A lone lysine sits among serines and a threonine in a surface loop of this target, a DinB family protein from Bacillales. The antibody Fv examined here covers that loop and reaches the helices and short strand around it.

Target sequence: MSVILALTVSFCLTVTHAWLGSFVLSKTSSPLLTKEVIQTMQVGDIERYFQEADRYVEEVIESFTDTFDELIEKEPSWKANGQVIGKTPRQLLIHSITHEFHHKGQIVAMLRLLNHTPENTDILVLE

Starting Fv: VH: EVQLVQSGAEVKKPGSSVKVSCKASGGTFRTYAISWVRQAPGQGLEWMGAILPIYGTPNYAQKFQGRVTITADESTSTAYMELSSLRSEDTAVYYCARDYRSFPVLGYWGQGTLVTVSS VL: NFMLTQPHSVSESPGKTVTISCTRSSGNIRFEGVQWYQQRPGSAPTTVIYENNKRFSGVPDRFSGSIDSSSNSASLTISGLKTEDEADYYCQSYDFTSDALIFGGGTKLTVL

The two are predicted to dock like this:
Amino acid sequence: MSVILALTVSFCLTVTHAWLGSFVLSKTSSPLLTKEVIQTMQVGDIERYFQEADRYVEEVIESFTDTFDELIEKEPSWKANGQVIGKTPRQLLIHSITHEFHHKGQIVAMLRLLNHTPENTDILVLE
Amino acid sequence: EVQLVQSGAEVKKPGSSVKVSCKASGGTFRTYAISWVRQAPGQGLEWMGAILPIYGTPNYAQKFQGRVTITADESTSTAYMELSSLRSEDTAVYYCARDYRSFPVLGYWGQGTLVTVSS
Amino acid sequence: NFMLTQPHSVSESPGKTVTISCTRSSGNIRFEGVQWYQQRPGSAPTTVIYENNKRFSGVPDRFSGSIDSSSNSASLTISGLKTEDEADYYCQSYDFTSDALIFGGGTKLTVL
């Protein structure tokens, strides 16, 4: 697995996993990928991370309709200092969707390129 | 300081139901999930389900689906677990637990509520 | 759901080191964090380790946690054993596919 692809996945999906998965939905305490995990991810692991992010977005859209503007005050699970902060589901949903859609196309294109065997001497380096 | 205080011990007959309460204090209630975990005598811990109060829809372990109802009352900062159609096998200590910062890390535990099911 | 398997019991002398294992039956243990809980007789559980290797507040540094991807297992290590460490210890992880918490069967630690 290319380290560049895994880093791109981590950067692109971090917002959704952290803010929607952990902060809003309380579905994960470790939303960020560690360097060690990134270095060992396979394509299936990346697809799972994508699917988890999509699930988080869908759940917030479907289940927080009446609470979109209500302040969520809690300690983010992924931050070292543990200070209580306040964010609304609307703020976090809009930020996460924009960030995820912008980068989802890039990730899908990279995965297809890595799975594509070039017919004419092109060699993909997988790390 | 986060504290979880549960309702007192109960003795129930088979076929009835029990509702255990878990009052939280010392932190924000609505944004942390409350799990229910039971322990039969001499046995291990068994997760029953959880609720995130602001979310409102509980999540149940498959084994208890259809018999357990988990609710939260934000006005009193209290979570409830109701188990119906009780059998002798449901004799256990029932714990509530609040997330440390997020599910699935249980950081704070109630004192436990003994529910005894006997005829 | 996957299972977490722990030895039924372990024992060791005061001052020594003990390791309690927790083996995951399927899926990679590395991707879901492992928690460890201590339960003394007659008491509620208390949290010792979270997210594989982080000590909960107030837990002495002689408690440590680790994971081993090759054996798909987690370990709780207690050095400098004290008689007060005598308790049941449970590992716990999360099953993404069922959205459920999974506990290991528990290990009784005896300090002889």

All structures and outcomes are computed rather than measured, with each change in binding reflecting how a structure prediction model rates the interface. Binder residues carry H: or L: for the heavy or light chain, target residues have no prefix, and numbering is sequential along each chain. Each step mutates the incumbent, the best design so far.

## Step 1: H:P104V and L:R30G

H:P104V with L:R30G is predicted to impair binding. In the incumbent, the CDR-H3 proline rests against T28, while the CDR-L1 arginine pairs with E36, touches V37 and hydrogen-bonds to T40. The variant cannot be placed reliably, and either mutation could be responsible. Neither is kept.

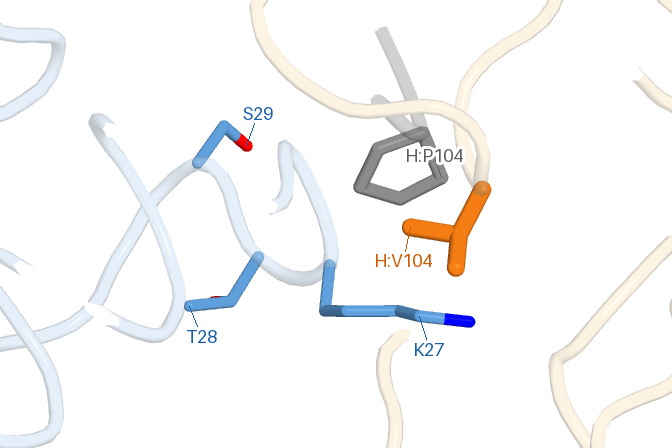
H:P104V beside K27, T28 and S29, with the old side chain in gray, the new one in orange and target residues in blue. Here and below, any dashes link polar atoms that lie close in one sampled model; the text follows the consensus of the predictions, so the two can differ.

## Step 2: H:D99N

Predicted affinity falls with H:D99N, so the aspartate stays. This CDR-H3 residue hydrogen-bonds to S26. Asparagine is similar in size but neutral, which suggests that the charge matters, although the variant has no dependable pose to confirm it.

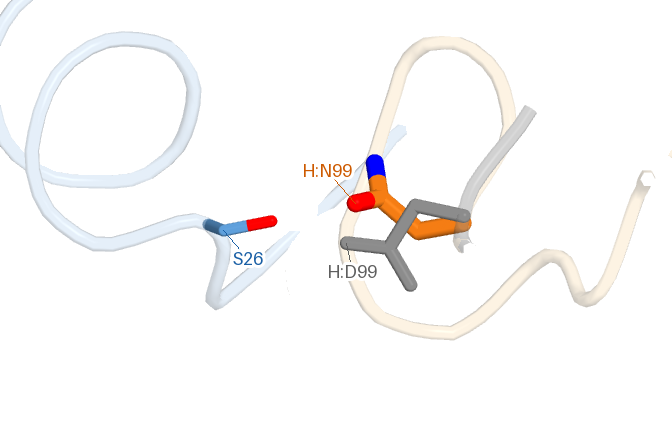
H:D99N near S26, with the variant laid onto the incumbent's pose.

## Step 3: H:T31Q and H:L52Y

The modelled interface deteriorates with H:T31Q and H:L52Y, and both are dropped. The CDR-H1 threonine lies against I72 and K74 and hydrogen-bonds to the E73 backbone, while the CDR-H2 leucine meets L25 and S26. Larger side chains may crowd these spots, but the new pose is too uncertain to tell.

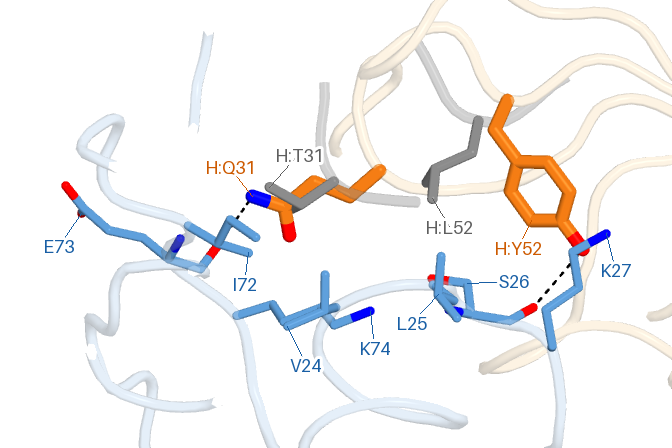
H:T31Q and H:L52Y with target segments V24 to K27 and I72 to K74.

## Step 4: H:T28Y and H:Y55R

Together, H:T28Y and H:Y55R are predicted to strengthen binding, and the variant becomes the incumbent. Where threonine only grazes E73, H:Y28 lays its ring against E73 and V84. H:R55 gives up the old tyrosine's contact with L25 but keeps those with S63 and F64, and it adds a salt bridge to E59 despite the nearby positive charge of K27. The gain could come from broader packing, the new charge pair or both.

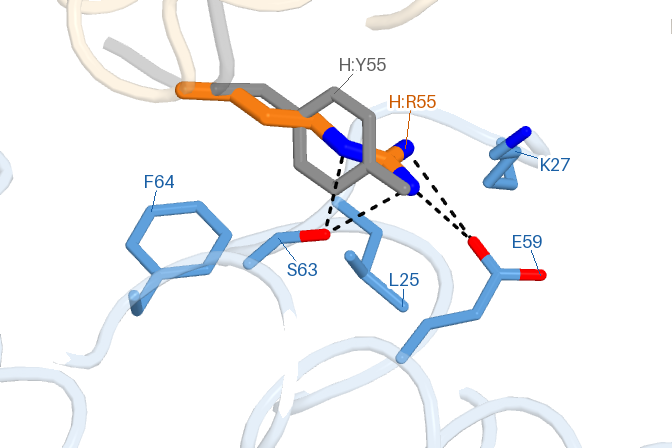
H:Y55R among L25, K27, E59, S63 and F64.

## Step 5: H:I54T

H:I54T leaves predicted binding essentially unchanged and is not adopted. Isoleucine sits against F64 and T67, whereas threonine only brushes F64. New hydrogen bonds from H:R30 and H:R101 to the target backbone may offset the lost packing.

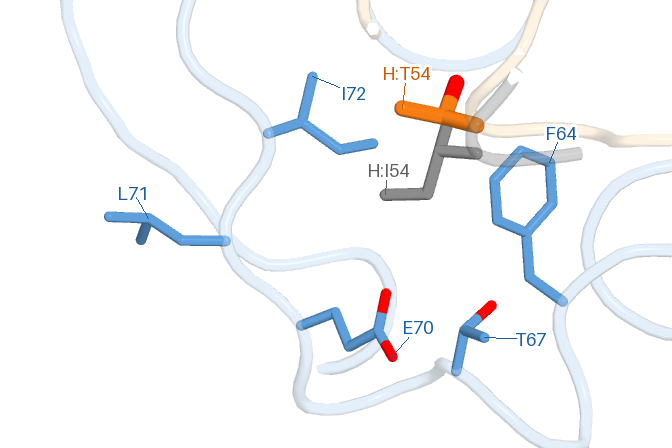
H:I54T beside F64, T67 and I72.

## Step 6: H:R101H and L:F31Y

With H:R101H and L:F31Y, predicted affinity holds about level. Histidine keeps the arginine's contact with S77 but loses its salt bridge to E75. Tyrosine replaces the phenylalanine's packing against V37 and D45 with a hydrogen bond to D45. The effects may each be small or may cancel, and the incumbent stands.

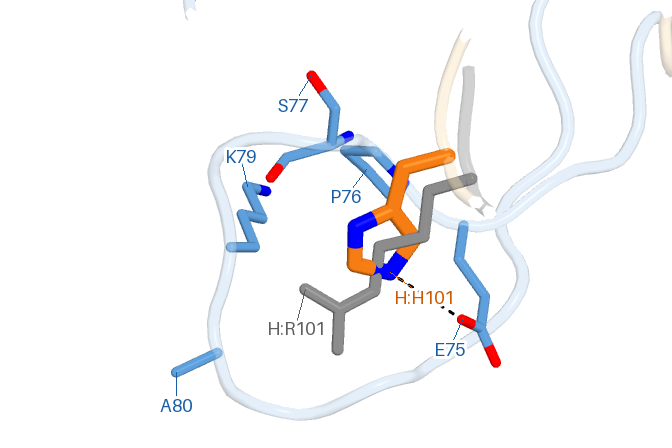
H:R101H near E75, S77 and K79.

## Step 7: H:R101G and H:S102M

H:R101G plus H:S102M is predicted to weaken binding, so neither is carried forward. Glycine forfeits the E75 salt bridge and only skims the target. Methionine leans on T28 and S29 but lacks the serine's hydrogen bonds to S26 and the T28 backbone. Losing these polar contacts plausibly costs more than the added packing returns.

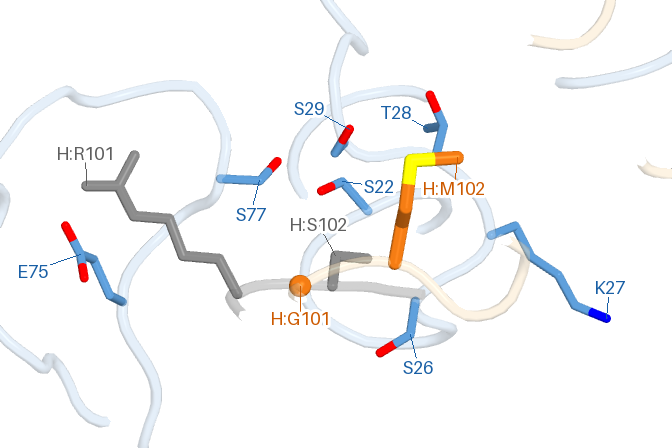
H:R101G and H:S102M with S26, T28, S29, E75 and S77.

## Step 8: H:R30S

Predicted binding is much the same after H:R30S, and the incumbent keeps its arginine. The salt bridge to E70 disappears, and serine finds no stable partner. That charge pair apparently contributes little.

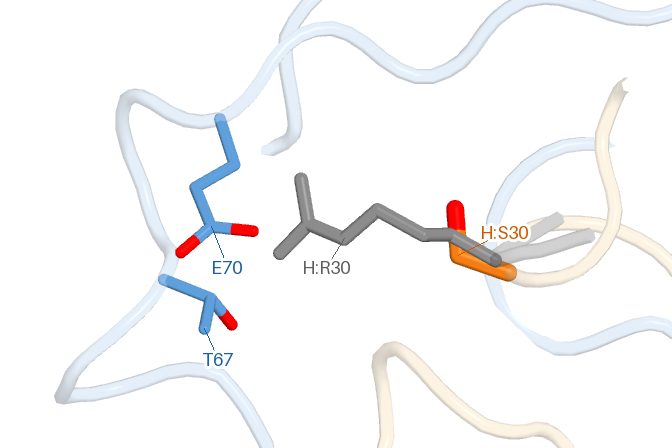
H:R30S near T67 and E70.

## Step 9: L:F96Q

Predicted affinity rises with L:F96Q, which joins the incumbent. The CDR-L3 phenylalanine lies against E52 and Y56, while glutamine both touches E52 and hydrogen-bonds to it. An amide probably suits this charged helix face better than a nonpolar ring. Other contacts shift too: H:R101 gains a hydrogen bond to the K79 backbone, and L:E32 loses its salt bridge to R48.

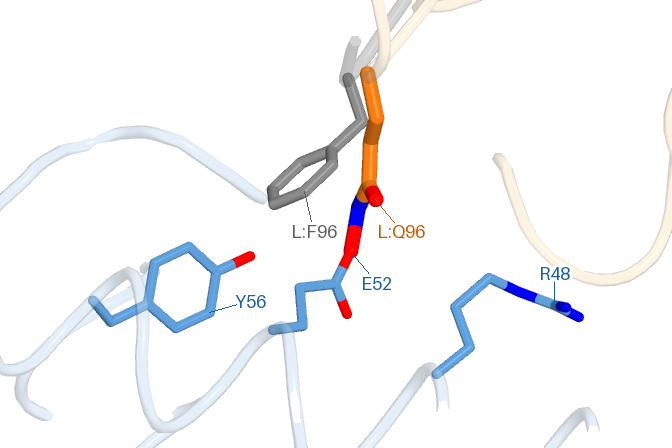
L:F96Q beside R48, E52 and Y56.

## Step 10: H:R101I and H:S102E

The modelled interface deteriorates sharply with H:R101I and H:S102E, and the pair is discarded. In the incumbent, the arginine engages E75, S77 and K79, and the serine hydrogen-bonds to S22, S26 and T28. No trustworthy pose emerges for the variant. Removing a positive charge near E75 while adding a bulkier, negative neighbor is one possible cause.

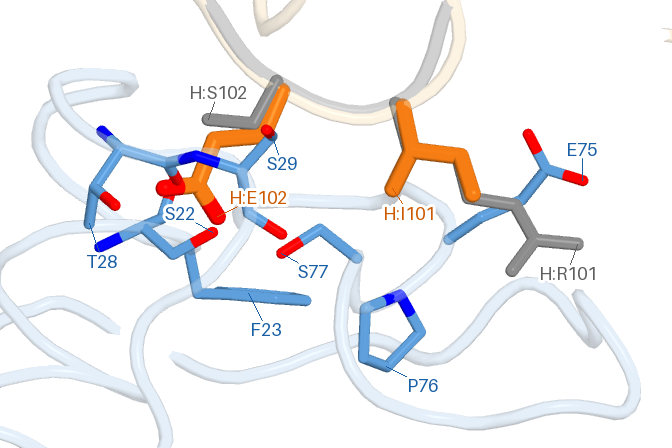
H:R101I and H:S102E laid onto the incumbent's pose, near S22, T28, S29, E75 and S77.

## Step 11: L:F31I

L:F31I makes little difference to predicted binding and is left behind. Isoleucine retains the contact with V37 but not the one with D45, suggesting that an aromatic ring is optional here.

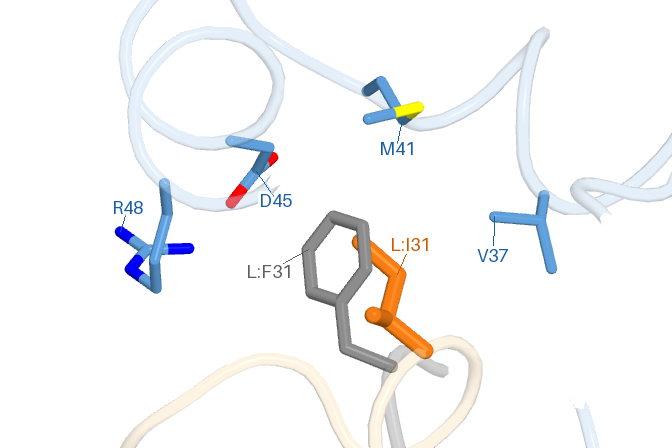
L:F31I among V37, M41, D45 and R48.

## Step 12: H:F103S

H:F103S is predicted to improve binding and enters the incumbent. Phenylalanine presses against S26, with its backbone hydrogen-bonded to S26, T28 and S29. Serine instead touches S29 and hydrogen-bonds to S77. Next door, H:S102 gains backbone hydrogen bonds to S22 and E75 and a contact with K74, while H:D99 loses its bond to S26. The smaller residue seems to let CDR-H3 settle differently between the target's loops.

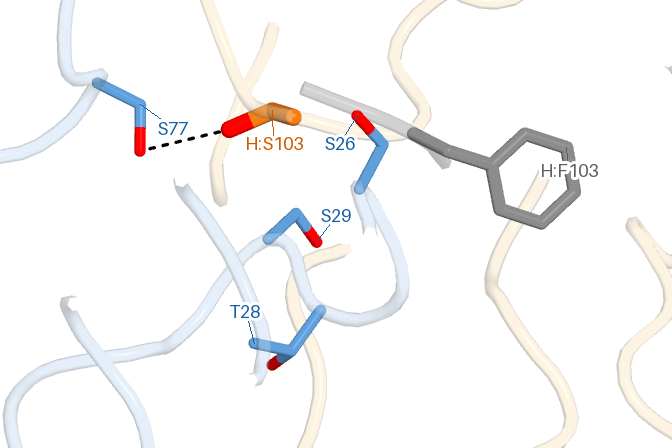
H:F103S with S26, T28, S29 and S77.

## Step 13: L:D99E

Predicted affinity hardly moves with L:D99E, so aspartate remains. Either acid forms a salt bridge with K27 and sits close to the like-charged E59. The extra length brings no evident advantage.

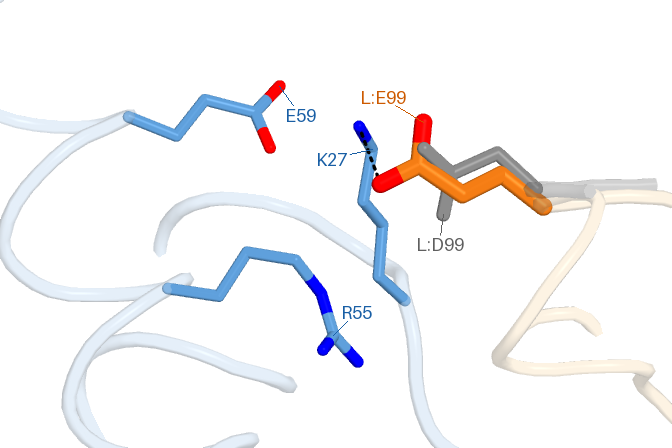
L:D99E near target residues K27, R55 and E59.

## Step 14: H:R55Y and L:E32L

Predicted binding is greatly reduced by H:R55Y with L:E32L, and both are rejected. They remove the arginine that pairs with E59 and a glutamate that now hydrogen-bonds to T28 and S29. The variant has no reliable pose. Since the starting Fv accommodates H:Y55, leucine against the polar loop is a reasonable suspect, but this step does not separate the mutations.

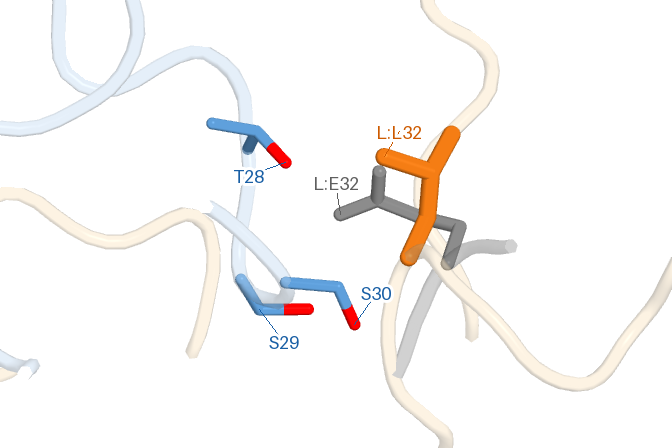
L:E32L laid onto the incumbent's pose, beside T28, S29 and S30.

## What the predictions favor

The best design is the variant from step 12, carrying H:T28Y, H:Y55R, H:F103S and L:F96Q. Its interface is modelled with confidence, and its predicted binding is far better than that of the starting Fv.

Final Fv: VH: EVQLVQSGAEVKKPGSSVKVSCKASGGYFRTYAISWVRQAPGQGLEWMGAILPIRGTPNYAQKFQGRVTITADESTSTAYMELSSLRSEDTAVYYCARDYRSSPVLGYWGQGTLVTVSS VL: NFMLTQPHSVSESPGKTVTISCTRSSGNIRFEGVQWYQQRPGSAPTTVIYENNKRFSGVPDRFSGSIDSSSNSASLTISGLKTEDEADYYCQSYDQTSDALIFGGGTKLTVL

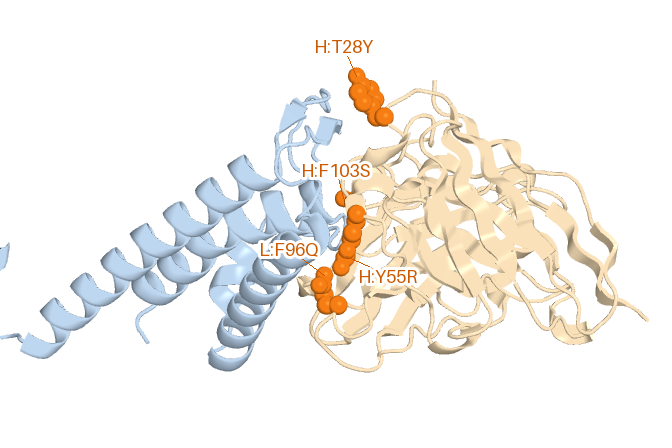
The final complex, with the target in pale blue, the binder in pale orange and side chains that differ from the start as orange spheres.

At the center of the site, the predictions favor small polar side chains. Serines at H:102 and H:103 together reach S22, S29 and S77, while H:P104 lies along K27 to S29. The light chain meets the same loop with acids: L:E32 hydrogen-bonds to T28 and S29, and either aspartate or glutamate at L:99 pairs with K27.

Farther out, the model prefers glutamine to phenylalanine at L:96, where it ends up hydrogen-bonded to the target's R55, Y56 and K27 backbone. It also favors the combination of tyrosine at H:28, against E73 and V84, and arginine at H:55, facing E59. H:30, H:54 and L:31 tolerate the substitutions tried.

The predictions argue most strongly against replacing H:R101 and H:S102 with a hydrophobic residue and an acid, and against removing the charges at H:55 and L:32 together. They also disfavor H:D99N, enlarging H:31 and H:52 together, and the pairs H:P104V with L:R30G and H:R101G with H:S102M. Overall, they favor a binder that meets the central loop with hydrogen-bonding groups and little bulk.